A glutamate stands out from a leucine-rich helix in our target, a DUF4388 domain-containing protein from Actinoplanes. That helix and a neighboring strand form the site for a 64-residue helical minibinder. All structures and binding effects here come from computation, not measurement.

Target sequence: MRPTIRDVERLRLLLSELGAAGWTGALHIGGTPGGVLHLAGGRISYAETPATPGLGERLVASGRLSHRAWSSAAARRTARVLLRDGLIGRNELESRVAAAVADAVAEILRSGHGPVRLVAGERHWLGDFGLSGLRNRRGLTMTHTGCDSSPHGRRRMAHGDGAGLSPGRRRSEGATQR

Starting binder: PESEFERYAALLRELFERFGGDGLFLSVAFSKIREFARRTGDPEETAELYQLVADLLHSMGRRR

This is the structural model for those sequences.
Amino acid sequence: MRPTIRDVERLRLLLSELGAAGWTGALHIGGTPGGVLHLAGGRISYAETPATPGLGERLVASGRLSHRAWSSAAARRTARVLLRDGLIGRNELESRVAAAVADAVAEILRSGHGPVRLVAGERHWLGDFGLSGLRNRRGLTMTHTGCDSSPHGRRRMAHGDGAGLSPGRRRSEGATQR
Amino acid sequence: PESEFERYAALLRELFERFGGDGLFLSVAFSKIREFARRTGDPEETAELYQLVADLLHSMGRRR
């Protein structure tokens, strides 16, 4: 090939493969500054990078949650108190997670040129919210597209019971905590 | 007498030595890792094989 495989292309190829394989775990990606991608069954469940505002920064800066409420949930690594106490609804949390994750993924794919460390089975405490939220945004994951083509694929009917393949509203029945 | 993991890891290193980190290496390496995963069902060793590929590719990107 005229150019060698660039570091960013290597990350994309690795993510495509892990998606096809249905891999679950985290990729800790070096770079300037790099970040962490979490996969569950080959789908992106969460992502974070110092280069974009994290979920907590967004929620606190917008006034949506107090710093204390966010810090308490983050320290305990659970959204249970936030949801139970009505501080944020589940659908809103999923949407906010998906937005923050989308920005982080884009930045990691742009600048994640350093070494990659894989940790099998590593999960993020917001991962289920990420899976649900990203499913509703369509076309967010390139590894998902590789295995789970959302525009044209039979995989749009993966739920088997009338999954939300159409544009617009999705059924959020599977957004329960697991 | 090598474990399945050691056998596949050695194969991946040998493929990399012969072909470098080009597209042919990646295609064959990923195919072999998927084969390993199917045969063993061991997610940690499968991740170690993916890690080996990531490390080999990174060593290539830093060669001077």

Each round mutates the baseline, the best binder so far, and is compared with it.

## Round 1

What does S27R/G61M do, enlarging residues in binder helices 2 and 3?

Result: The pair is predicted to be neutral and is not kept. Met61 packs against target Asp7 and Arg10, which glycine only grazed, while position 27 still has no steady partner. The pose also shifts, complicating interpretation.

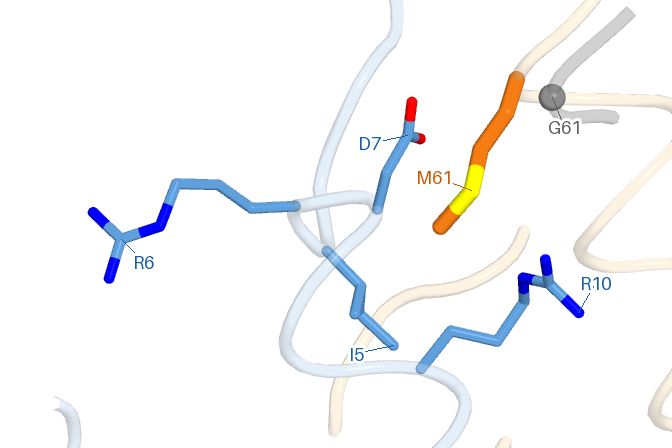
G61M near target Asp7 and Arg10, with the old side chain gray, the new one orange and target residues blue. Here and below, any dashes link polar atoms that lie close in one sampled model; the text counts only contacts that most of the models share.

## Round 2

How does D22I/G61K, in a loop and helix 3, fare?

Result: Predicted affinity is about the same, so the baseline stays. Lys61 forms a salt bridge with target Asp7 and a hydrogen bond to the His113 backbone, but repulsion from nearby Arg10 may offset them. Ile22, like the aspartate before it, only skims the target.

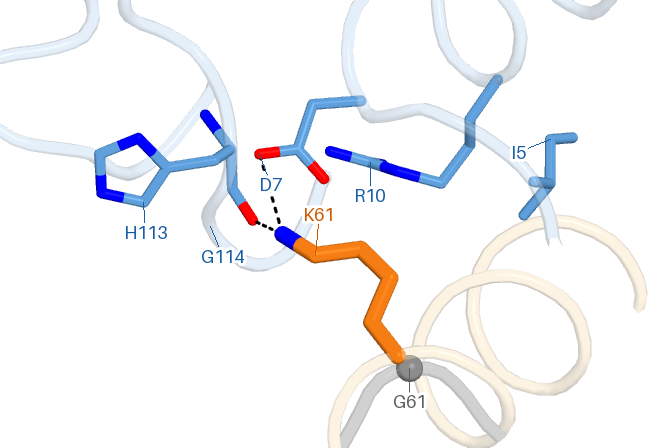
G61K with target Asp7, Arg10 and His113.

## Round 3

What follows from D22L/Q51F, which replaces polar residues in the loop and helix 3?

Result: The pair is predicted to be very harmful, yielding no reliable pose. Binder Gln51 hydrogen-bonds to the backbone of target Val116 and Leu118, which a phenylalanine side chain cannot do. That seems a likelier cause than changing Asp22, which hardly reaches the target.

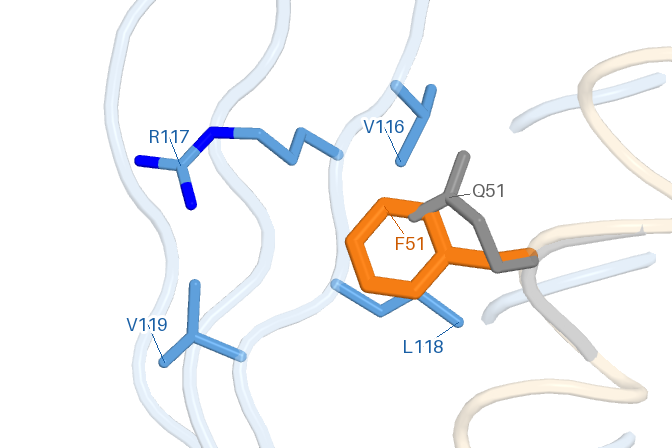
Q51F overlaid on the baseline pose, beside target Val116 and Leu118.

## Round 4

What does A54F, a ring added to helix 3, change?

Result: It is predicted to be harmless but no help, and is dropped. Alanine only brushed target Leu14 and Val116; phenylalanine packs against both and Arg10. However, binder Phe30 loses Leu14, so one contact may simply replace another.

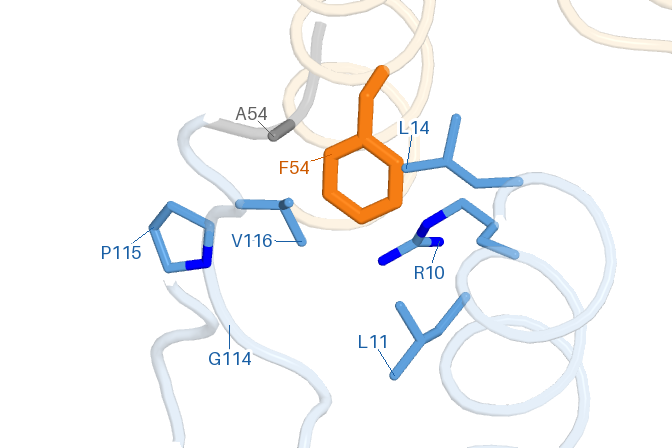
A54F among target Arg10, Leu14 and Val116.

## Round 5

How does helix 2 take F30W/R34H?

Result: The variant underperforms badly in silico, with no dependable pose. Binder Phe30 rested on target Leu14 and Glu17, and Arg34 formed a salt bridge with Glu17. Tryptophan may be too bulky, and histidine is short and mostly uncharged; either could be responsible.

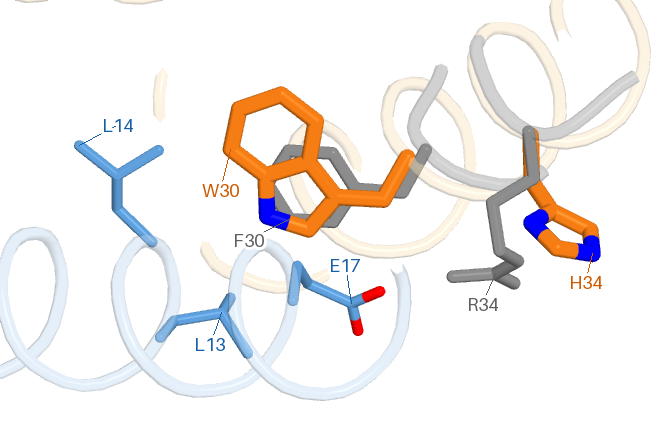
F30W/R34H facing target Leu13, Leu14 and Glu17.

## Round 6

What about A47L/D55W, both in helix 3?

Result: Predicted binding holds level, and the baseline stands. Leu47 packs on target Trp23, Leu118 and Ala120, which alanine scarcely reached; position 55 remains without a steady partner. Binder Phe30 gains target Leu13 while binder Tyr50 loses Leu118, perhaps an even trade.

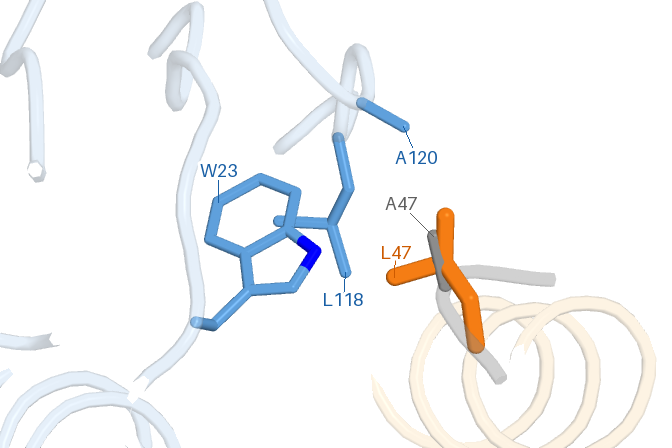
A47L beside target Trp23, Leu118 and Ala120.

## Round 7

What happens with G20E/G61M, replacing glycines in the loop and helix 3?

Result: The pair is predicted to improve binding and becomes the baseline. Met61 again lies against target Asp7 and Arg10, while binder Tyr50 loses target Leu118. Position 20 has no steady contact before or after. Met61 also appeared in neutral round 1, so contacts alone do not explain the gain.

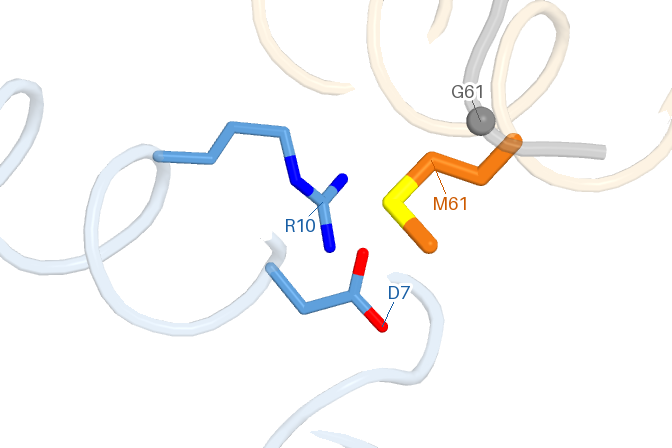
G61M with target Asp7 and Arg10.

## Round 8

How does F30L/L57R, spanning helices 2 and 3, compare?

Result: Predicted affinity is far lower, and no trustworthy pose emerges. Leucine may cover target Leu14 and Glu17 less well than the Phe30 ring. Binder Leu57 packed on target Arg10, where an arginine could be repelled.

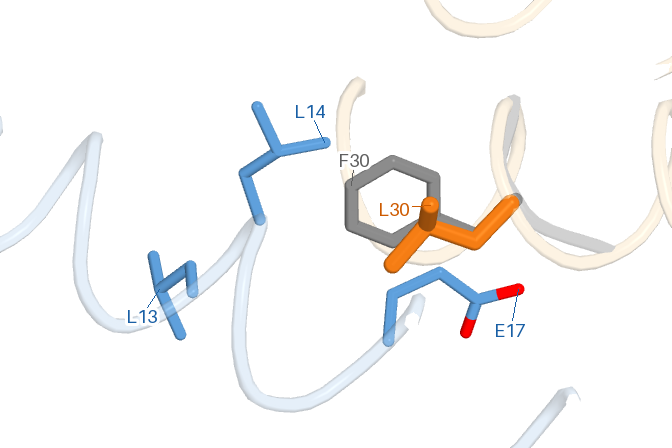
F30L overlaid on the baseline pose, near target Leu13, Leu14 and Glu17.

## Round 9

What does L26R/Q51L do in the same two helices?

Result: It is predicted to be strongly deleterious, leaving the pose uncertain. Binder Leu26 lay against target Leu13, an awkward neighbor for a charge. Leucine at 51 cannot reproduce glutamine's hydrogen bonds to the target strand. Both may contribute.

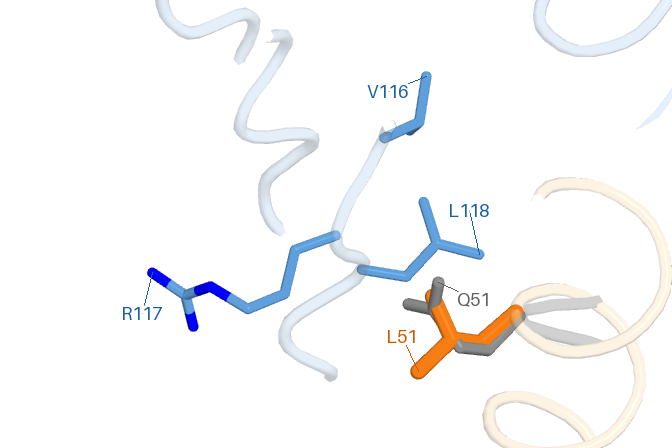
Q51L overlaid on the baseline pose, beside target Val116, Arg117 and Leu118.

## Round 10

What if F30L/Y50K replaces an aromatic residue in each of those helices?

Result: This is predicted to impair binding severely, and the binder finds no convincing placement. Its Tyr50 hydrogen-bonded to target Glu17 and packed on Glu17 and Leu18. Lysine could pair with the glutamate but lacks a flat packing surface, and Phe30's ring is gone too.

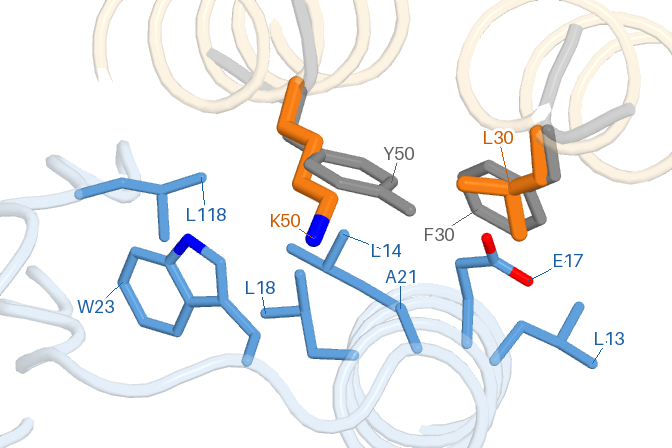
F30L/Y50K overlaid on the baseline pose, around target Leu14, Glu17 and Leu18.

## Round 11

How does A54M fare in helix 3?

Result: It outperforms the baseline in silico and is carried forward. Methionine packs on target Leu14 and Val116, which alanine only grazed. Binder Arg34, Tyr50 and Gln51 gain packing on target Glu17, Leu118 and Arg117, respectively, although binder Leu57 loses Arg10. A flexible chain may fit here better than round 4's rigid ring, though the baselines differ.

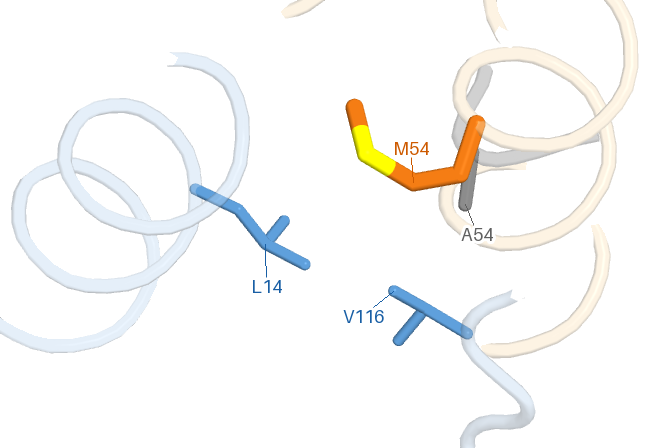
A54M between target Leu14 and Val116.

## Round 12

What is the effect of R34I/D55S, in helices 2 and 3?

Result: The prediction is a large loss of affinity, without a credible pose. Isoleucine cannot keep Arg34's salt bridge to target Glu17 and may miss its packing on Ala20. Binder Asp55 only brushed target Val116, making position 34 the stronger suspect.

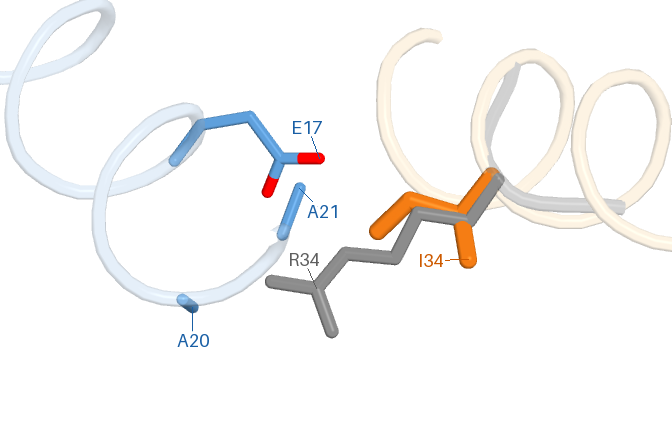
R34I overlaid on the baseline pose, near target Glu17 and Ala20.

## Round 13

Where does F30V/A47E, again in helices 2 and 3, lead?

Result: The pair is predicted to be highly deleterious, and its placement is unresolved. Valine probably falls short of target Leu14 and Glu17, where Phe30 packed. Glu47 would put a charge beside nonpolar target Trp23, Leu118 and Ala120.

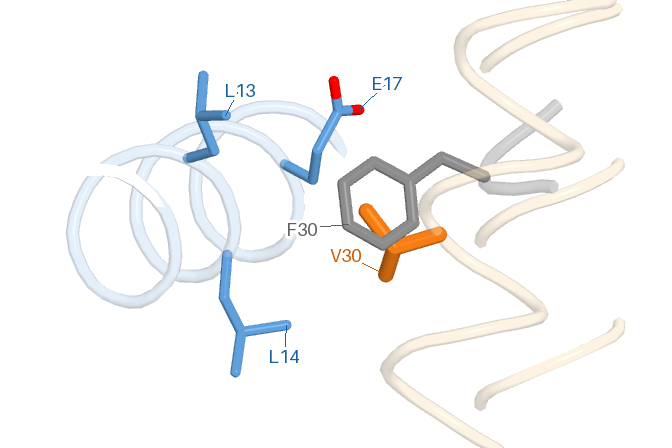
F30V with target Leu13, Leu14 and Glu17.

## Round 14

What about R34K/R64E, in helix 2 and at the binder's tail?

Result: Predicted affinity falls sharply, and no firm pose remains. Lysine keeps the charge, but may lack the reach and forked hydrogen bonding that Arg34 offers target Glu17. Binder Arg64 had no steady contact, though its charge reversal could still matter.

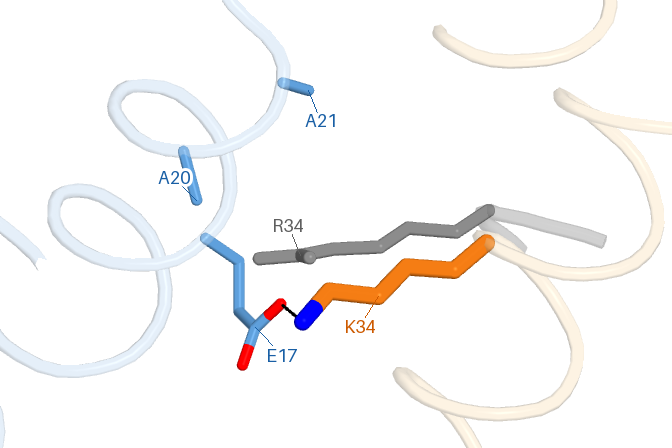
R34K near target Glu17 and Ala20.

## Round 15

What does A47L/H58D do along helix 3?

Result: The pair is predicted to be beneficial and becomes the baseline. Leu47 again settles against target Trp23, Leu118 and Ala120. Asp58 keeps histidine's contact with target Pro115 but not Gly114. Binder Leu26 and Phe30 gain target Arg10 and Leu13, respectively, while binder Tyr50 and Gln51 lose packing on Leu118 and Arg117. Leu47 was part of a neutral pair earlier, so neither mutation can claim the credit.

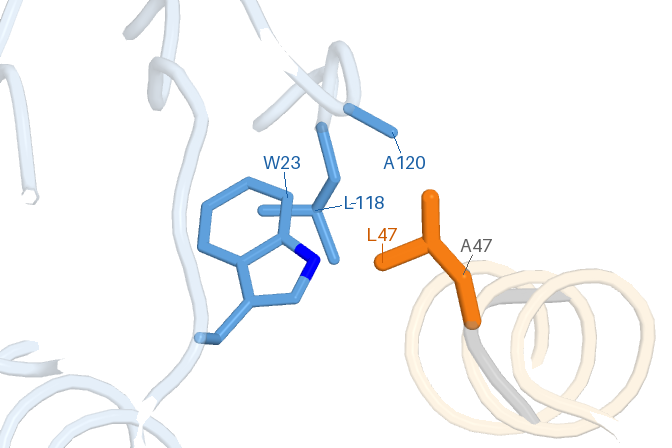
A47L near target Trp23, Leu118 and Ala120, with the old binder overlaid on the new pose.

## Round 16

How does G23E/S27R, in the loop and helix 2, compare?

Result: It performs about equally in silico and is not kept. Binder Glu23 packs on target Ile5, which glycine only skimmed, but its proximity to like-charged Glu9 may cancel any benefit. Arg27 just reaches target Leu13, and the pose shifts.

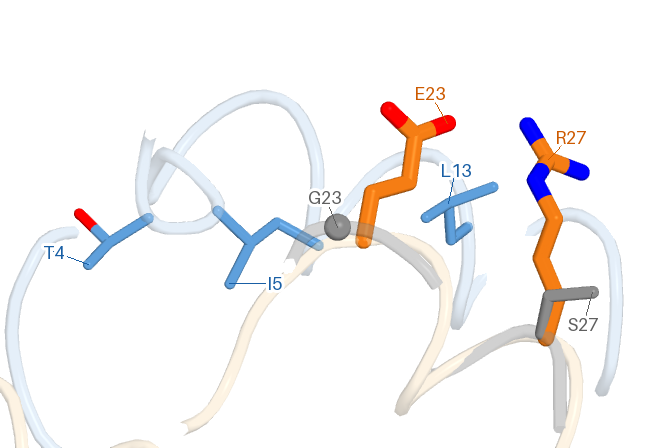
G23E/S27R beside target Thr4, Ile5 and Leu13.

## Round 17

What does D22Q/Q51F do in the loop and helix 3?

Result: It is predicted to be very harmful, with no reliable pose. Binder Asp22 made only glancing contact with target Ile5. As in round 3, the likelier cause is losing Gln51's hydrogen bonds to the backbone of target Val116 and Leu118.

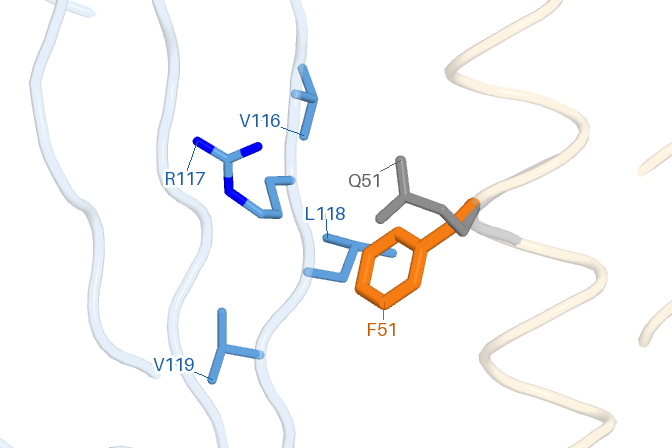
Q51F overlaid on the baseline pose, beside target Val116 and Leu118.

## What the target wants

The best design comes from round 15 and carries G20E/A47L/A54M/H58D/G61M. It far outperforms the starting binder in silico, and its interface is confidently predicted.

Final binder: PESEFERYAALLRELFERFEGDGLFLSVAFSKIREFARRTGDPEETLELYQLVMDLLDSMMRRR

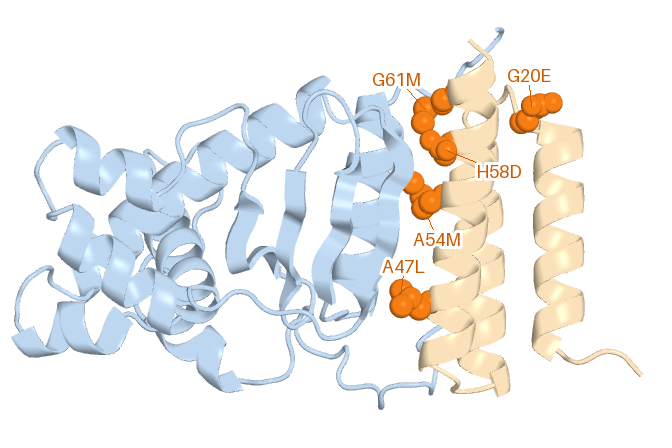
The final complex, with the target pale blue, the binder pale orange and side chains that differ from the start as orange spheres.

The predictions favor surrounding target Glu17 with binder Arg34 for a salt bridge, Tyr50 for a hydrogen bond and Phe30 for packing that extends to target Leu13 and Leu14. They also favor binder Gln51, whose amide suits the target strand's backbone. Every variant altering these positions fares far worse, though always with a second mutation.

Around that core, the predictions favor nonpolar side chains. Binder Met54, against target Leu14 and Val116, is the only gain isolated to one mutation. Binder Leu26 covers target Ile5 and Leu13, Leu47 meets the Trp23 patch, and Met61 lies along Asp7 and Arg10.

The predictions argue against resizing binder Phe30, replacing Arg34 even with lysine, or making position 51 hydrophobic. More tentatively, avoid charges at binder positions 26, 47 and 57. Added contacts may bring no predicted gain if they displace others or bring like charges together.